Side-chain replacements in a nanobody directed at a DUF1934 protein

The target is a DUF1934 domain-containing protein from Bacillota.

Target sequence: MKEDVSVRVCGVQRCPGAEEDVSELVCEGVFKHTADGWLLAYEEPSEAGTVKTLLRFADSRVTLTRRGAVRSEMTFAAGECHTIFYELPLGRLTMELHTDSVCASFDGACGTLELCYRLTVRDETVSENRLAVTLAPR

Starting nanobody, numbered sequentially rather than by an antibody scheme: QVQLVESGGGLVQAGGSLRLSCAASGSLDGLRVLGWYRQAPGKERELVAAIFNDLGLKYYADSVKGRFTISRDNAKNTVYLQMNSLKPEDTAVYYCAAKDRETKKWYWGQGTQVTVSS

Predicted structure:
């Protein structure tokens, strides 16, 4: 059974030598328990169109999928590394997403998710990131 | 089709600062990657800094980390490059570049000259 929820998403990113970059979104979403975890879907407005975000949680693993004006897929699991490729005019940039922690605490459709991860290029950290999601029944 | 126009280049002494601007003809959210490249005389064009919108990531080349900051202002459809602690090796033509999400093509500005004297 799906439930309407209030969603707060807070992102914190730090690049070496720079001040923290903090972003925040408050919106409405839909939460659903699954056989092996849960799903959270919400929409972010943007000037170029709507971005639909889907978070799937199972076995301490989170998959974040975005579609619409932004398209991406990221997988988070503590201690794992996932490779990301970008085609650029002057070559291919390979990045690695290192998940430091995945912390989730839910009671029904109320709870929190926190992801801490680093992005690296050639084994050097280019950003340190924290994504925090808080939801409550509407 | 995206048009990009750079401004803010000029002559500056080593240790100084400049701020480059890149005005886009449309919404920055329609762009997958927003970046600054540079090309010094006789050298190949190289990536300096970028925003990868689908990752929420600001990326910097090793040669500019801690000195340069990329940012964006959505209300003005403008991308900035704040350049601090400038060195003579930063002398180059700086180009704004963006990858359009829909067409998947790269678009370039005409460039702005930055000259850092010793």
């Amino acid at each position: 059974m799906k439930e309407d929820v209030s969603v707060r998403v807070c992102g914190v990113q730090r690049c070496p030598g720079a001040e923290e970059d903090v972003s925040e979104l408050v919106c409405e979403g839909v939460f659903k328990h699954t056989a092996d975890g849960w799903l959270l879907a919400y929409e972010e407005p943007s000037e170029a169109g709507t971005v639909k975000t889907l978070l799937r949680f199972a076995d301490s693993r989170v998959t974040l999928t975005r579609r619409g004006a932004v398209r991406s897929e990221m997988t988070f699991a503590a201690g794992e590394c996932h490779t990301i490729f970008y085609e650029l005019p002057l070559g291919r940039l390979t990045m690695e997403l290192h998940t430091d922690s995945v912390c989730a605490s839910f009671d029904g459709a109320c709870g929190t998710l926190e992801l801490c991860y680093r992005l690296t290029v050639r084994d050097e950290t280019v950003s340190e990131n924290r994504l925090a999601v808080t939801l409550a029944p509407r | 089709q995206v048009q990009l126009v750079e401004s803010g280049g000029g002559l500056v002494q080593a240790g100084g600062s400049l701020r480059l601007s890149c005005a886009a003809s449309g919404s920055l959210d329609g762009l997958r990657v927003l970046g600054w490249y540079r090309q010094a005389p006789g050298k190949e064009r190289e990536l300096v800094a970028a925003i990868f919108n689908d990752l929420g990531l600001k990326y910097y080349a090793d040669s500019v980390k801690g000195r340069f900051t990329i940012s964006r202002d959505n209300a003005k459809n403008t991308v900035y490059l704040q350049m601090n602690s400038l060195k003579p090796e930063d002398t180059a033509v700086y180009y704004c570049a963006a990858k359009d999400r829909e067409t998947k093509k790269w678009y370039w500005g005409q460039g702005t000259q930055v000259t850092v004297s010793s």

All structures and outcomes here are computed predictions, and none rests on a measured affinity.

The first design makes the replacement F52I, and predicted binding is greatly reduced. In the starting nanobody, Phe52 of CDR2 lies against Tyr86, Leu93 and Met95, a hydrophobic patch on the target's strands. With isoleucine, the model finds no reliable placement for the binder. Isoleucine is also hydrophobic, so the patch probably needs the particular size and flat shape of the phenyl ring. The starting nanobody remains the incumbent, the design on which the next is built.

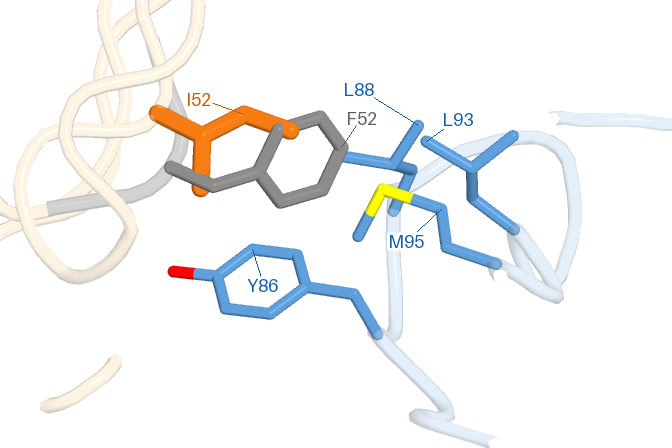
F52I beside target Tyr86, Leu88, Leu93 and Met95, with the old side chain gray, the new one orange and target residues blue. Throughout, dashed lines are the polar contacts of just the one model drawn; the description keeps to bonds found in a majority of the models.

F52A+D54G+Y59R, all in CDR2, is strongly disfavored by the calculation. Along with the Phe52 ring, the binder gives up the side chains of Asp54, which touches target Ser72, and Tyr59, which rests on target Val126. No convincing complex forms. Lost hydrophobic packing is a plausible cause, though the three effects cannot be separated.

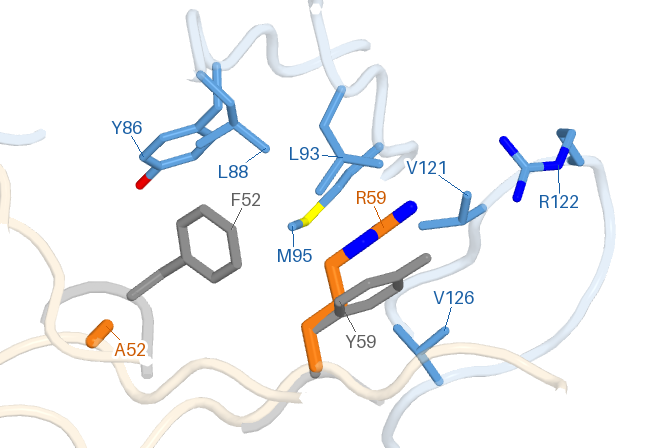
Y59R and F52A laid onto the earlier design's pose, near target Tyr86, Leu93, Met95 and Val126.

With L57E, computed binding goes down sharply. Leu57 in CDR2 sits against target Met95 and Leu119, and the glutamate variant cannot be docked with confidence. Burying a carboxylate among nonpolar side chains costs it its water without supplying a partner, which probably explains the result.

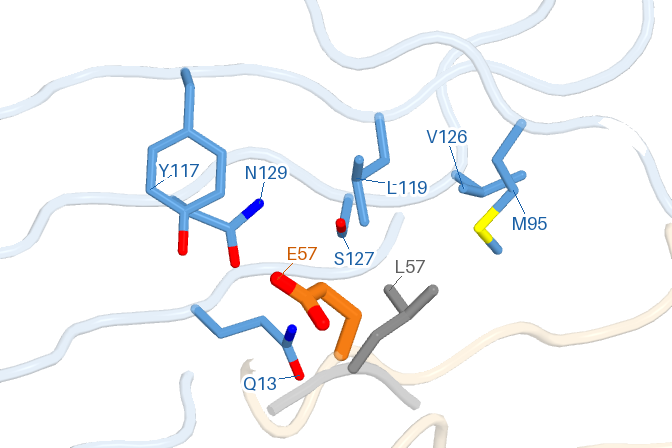
L57E among target Gln13, Met95, Leu119 and Val126.

S27N+F52E+L55G is much less likely to bind, by the model. Ser27 in CDR1 only grazes target Glu47 and Ala48, whereas Leu55 in CDR2 fits against target Met74, Ile84 and Tyr86. The variant has no dependable pose, perhaps because it both removes that leucine and puts a charge in place of the binder's Phe52 ring.

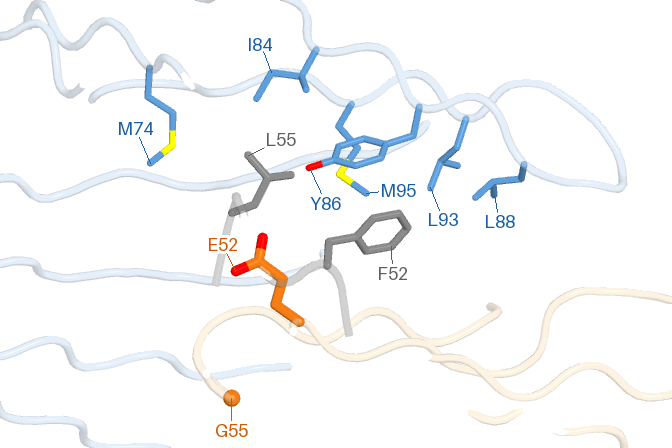
F52E and L55G laid onto the earlier design's pose, near target Met74, Ile84, Tyr86 and Met95.

Next comes K99Q in CDR3, and predicted binding is improved, making this design the incumbent. Lysine and glutamine alike only brush target Glu87, so the local contacts do not explain the gain. Elsewhere, binder Arg32 picks up target Tyr86, binder Leu55 trades target Ile84 for Met95, and binder Leu57 trades target Leu119 for Val126. The benefit may come from this resettling.

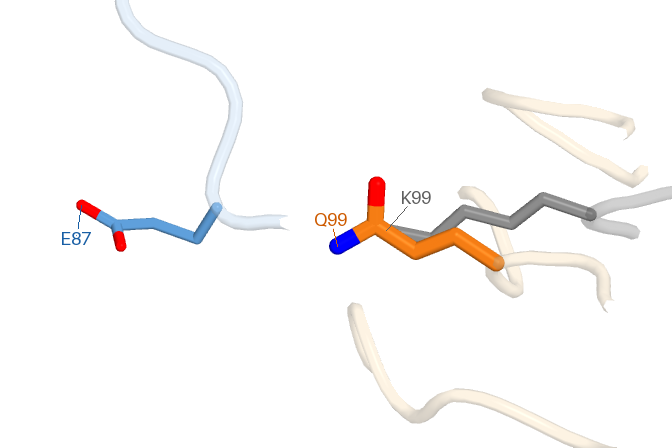
K99Q beside target Glu87.

Under G56Q+W106M, the modelled interface deteriorates. Trp106 in CDR3 covers target Leu88 and Pro89 and hydrogen-bonds to the backbone of target Glu87. Methionine, lacking the broad ring and its NH donor, keeps only the proline contact. In CDR2, the backbone hydrogen bond from Gly56 to target Gln13 also disappears, with glutamine just skimming target Gln13 and Arg66. Either loss could be responsible.

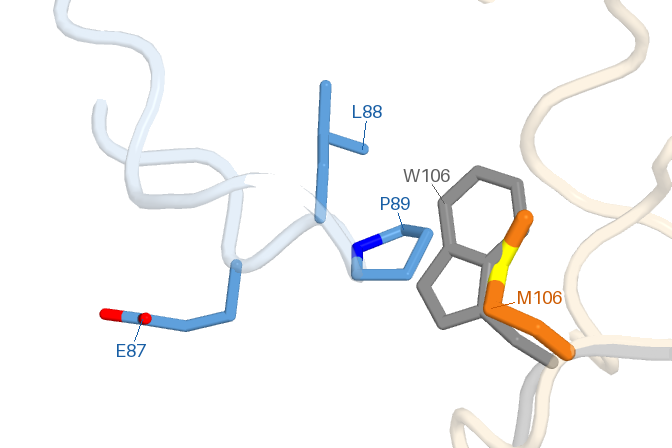
W106M beside target Glu87, Leu88 and Pro89.

For L55Y+W106I, computed binding goes down steeply. Binder Leu55 now lies on target Tyr86 and Met95, but the bulkier tyrosine settles against target Leu64, Arg66 and Met74, suggesting that it does not fit the original space. Binder Ile106, like methionine, retains target Pro89 while losing Leu88 and the bond to Glu87.

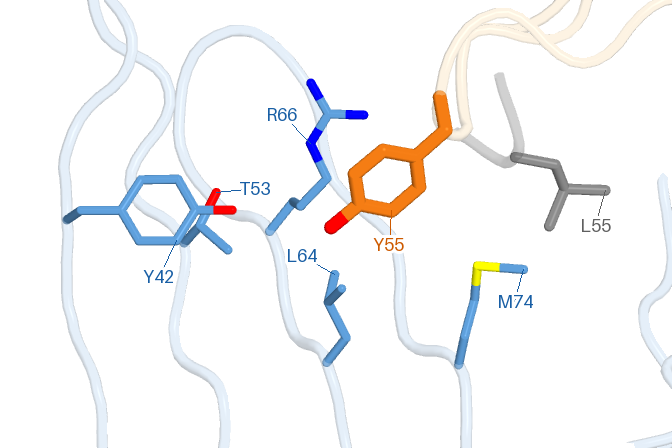
L55Y, with the old binder laid onto the new pose, near target Leu64, Arg66 and Met74.

The calculation strongly disfavors F52Y+Q99I. Binder Gln99 has only a glancing contact with target Glu87, and tyrosine adds just a hydroxyl to binder Phe52, yet no trustworthy pose emerges. The target's hydrophobic patch may not accommodate that polar tip, although the isoleucine in CDR3 could also be at fault.

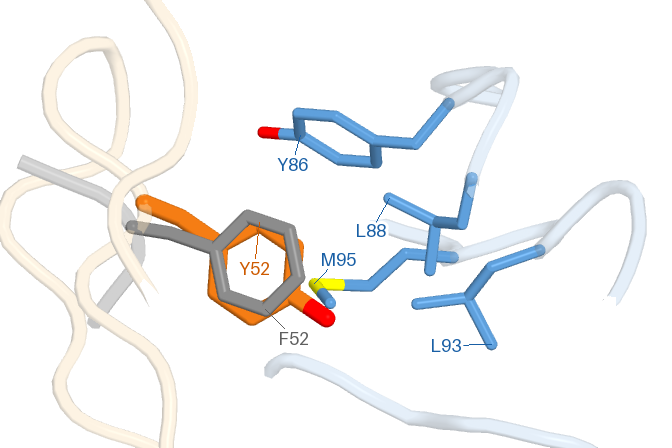
F52Y beside target Tyr86, Leu88, Leu93 and Met95.

R32K+N53Q+G56N is more likely to bind, by the model, and becomes the incumbent. Lys32 in CDR1 rests on target Tyr86 as arginine did, and CDR2 position 53 has no lasting target contact before or after. Binder Asn56 keeps the backbone hydrogen bond to target Gln13 and adds a bond to target Asp21. Its short amide may suit the site better than the glutamine tried earlier, but neither replacement is tested alone.

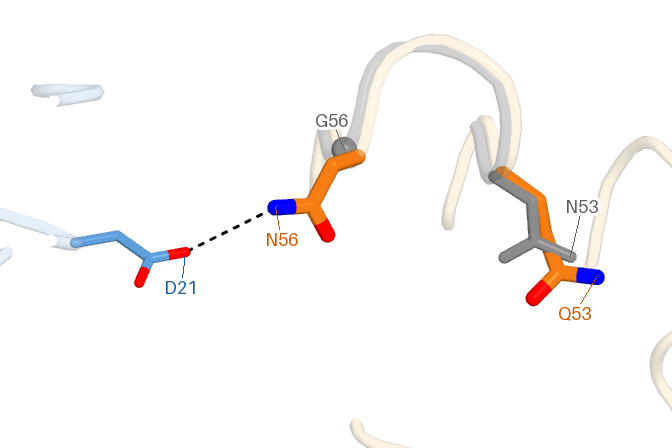
G56N and N53Q, shown with target Asp21.

With D29A+D100G, computed binding goes up, and both replacements are carried forward. Asp29 in CDR1 lies against target Ala48, while alanine only lightly touches target Ala48 and Ala69. CDR3 position 100 makes no steady contact in either form. Binder Tyr59 gains target Leu93 and framework Asn74 hydrogen-bonds to target Glu47, although binder Asn56 loses its bond to target Asp21. Removing negative charge may ease the approach to an acidic target, but the contacts at the replaced positions offer no direct explanation.

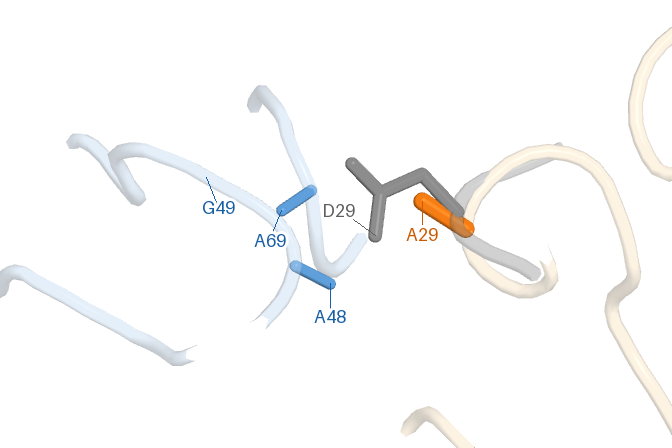
D29A beside target Ala48, Gly49 and Ala69.

D54S+Y59V leaves predicted binding greatly reduced. In the incumbent, Asp54 lies along target Val70 and Arg71 and hydrogen-bonds to the latter's backbone. Serine lets go of this loop and bonds to target Tyr86 instead. Binder Tyr59 spans target Leu93, Val121 and Val126, whereas valine scarcely reaches target Met95. Although nonpolar, valine is probably too short to cover that surface.

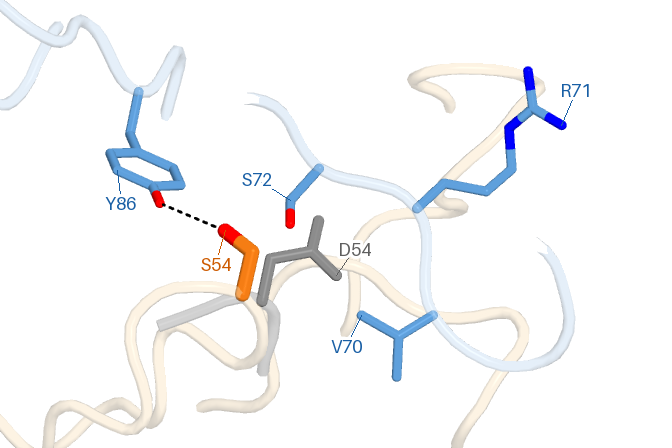
D54S among target Val70, Arg71, Ser72 and Tyr86.

With K32Q+F52L, the modelled interface deteriorates badly. Binder Gln32 loses lysine's hold on target Tyr86, and binder Leu52 keeps target Tyr86 and Met95 but misses Leu93. The bond from binder Trp106 to target Glu87 also goes. The result fits a need for the full phenyl ring, though the CDR1 replacement may contribute.

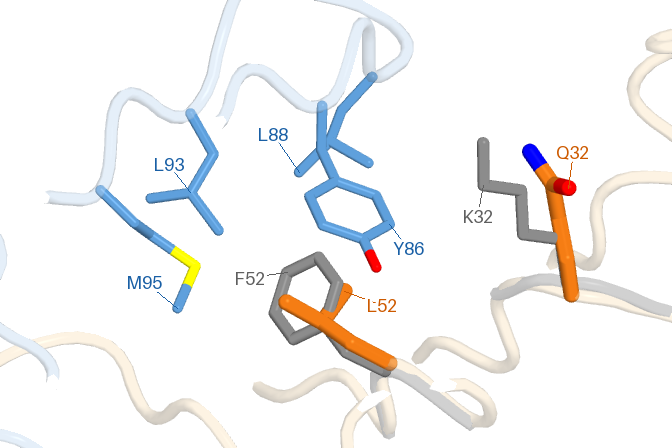
F52L and K32Q beside target Tyr86, Leu88, Leu93 and Met95.

F52M+D54S+L55I is far less likely to bind, by the model. Binder Phe52 and Leu55 share target Tyr86 and Met95, while binder Asp54 holds the target loop at Arg71. The variant's placement is too uncertain for contacts to be read. Methionine and isoleucine preserve hydrophobicity, so altered shape, the loss of aspartate or both may be to blame.

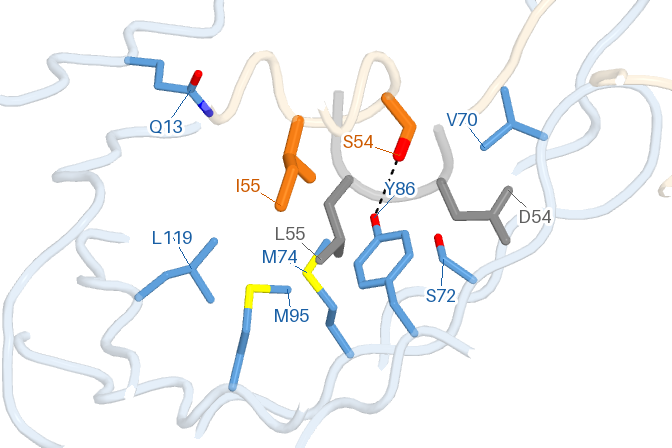
L55I and D54S near target Val70, Ser72, Met74, Tyr86 and Met95.

R101G+E102L, in CDR3, is heavily disfavored by the calculation. Binder Arg101 leans on target Arg71 despite their like charges, and binder Glu102 forms a salt bridge with the same residue. Glycine removes the repulsion but also most of the contact, and leucine touches the target arginine without pairing with its charge. Binder Asp54 also slips from target Val70 and Arg71 to Ser72 and Tyr86, suggesting that the charged pair helps seat the nanobody on this loop.

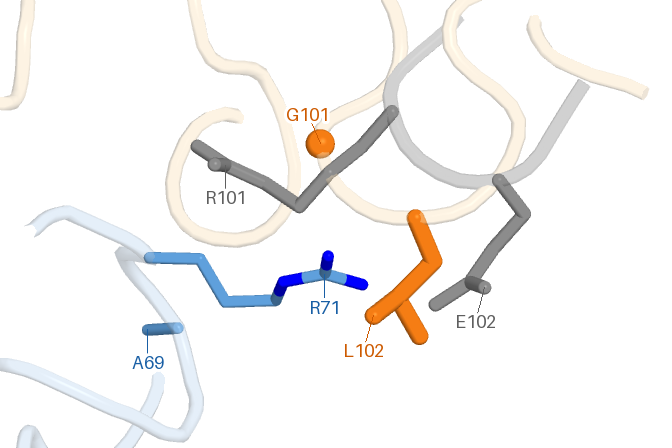
R101G and E102L beside target Ala69 and Arg71.

For A29E+L57G, predicted binding is sharply reduced. Glu29 in CDR1 reaches target Ser46 and Ala48, making more contact than alanine but restoring a negative charge. Binder Gly57 gives up leucine's packing against target Met95 and Val126, and binder Asp54 again leaves target Val70 and Arg71. Given the L57E result, the missing leucine is the likelier cause.

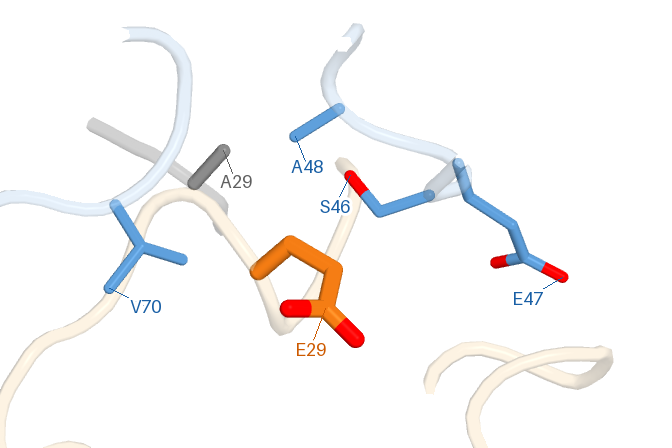
A29E beside target Ser46, Glu47, Ala48 and Val70.

With E102Y alone, computed binding goes down. The salt bridge to target Arg71 gives way to a faint touch from tyrosine, and binder Tyr59 loses target Leu93. Binder Arg101 no longer sits close to the charge of target Arg71, but any relief appears insufficient. This single replacement supports the inference that the glutamate's charge is useful.

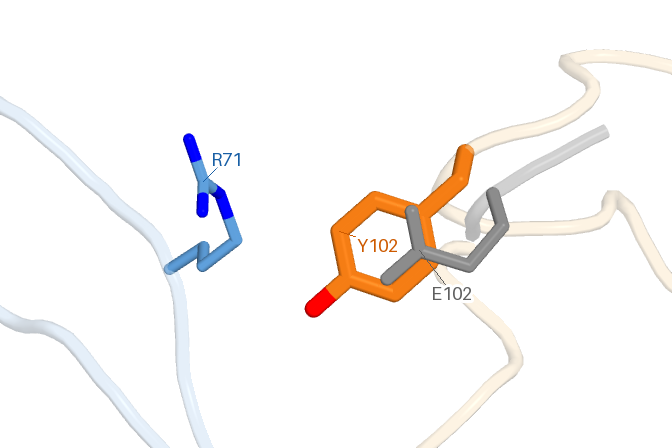
E102Y beside target Arg71.

The best design overall is therefore the incumbent carrying D29A+R32K+N53Q+G56N+K99Q+D100G. Its predicted binding is greatly improved over the start, and its interface is modelled with confidence.

Final sequence: QVQLVESGGGLVQAGGSLRLSCAASGSLAGLKVLGWYRQAPGKERELVAAIFQDLNLKYYADSVKGRFTISRDNAKNTVYLQMNSLKPEDTAVYYCAAQGRETKKWYWGQGTQVTVSS

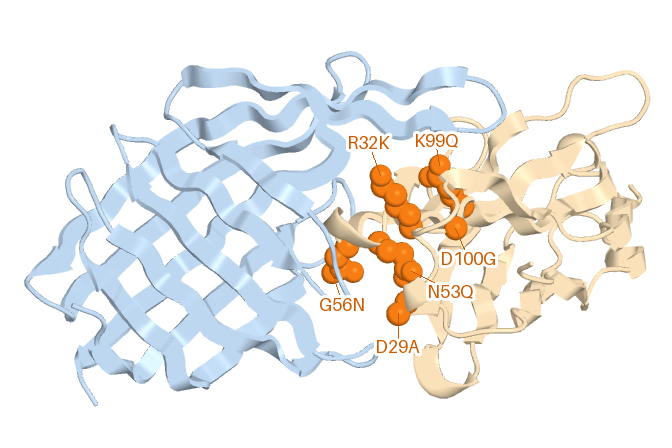
The whole final complex, with the target pale blue, the binder pale orange and side chains that differ from the start as orange spheres.

The predictions favor a binder that covers the target's hydrophobic strands with closely fitting CDR2 side chains. Phe52 belongs on target Tyr86, Leu93 and Met95, with leucines at binder positions 55 and 57 around target Met95, and a large ring at 59 reaching target Leu93, Val121 and Val126. Tryptophan at binder position 106 supplies both packing and a backbone hydrogen bond along target Glu87 to Pro89, supported by framework Tyr37 and Trp108.

Around this core, the calculation prefers binder Asp54 and Glu102 at target Arg71, and a residue at 56 that preserves the backbone bond to target Gln13. Its gains come with changes at the margins, including neutral residues at binder positions 29, 99 and 100, of which only Gln99 is tested alone. It disfavors charging or shrinking the hydrophobic core and giving up the salt bridge to target Arg71. Every design that replaces binder Phe52, even conservatively, is predicted to bind far less well.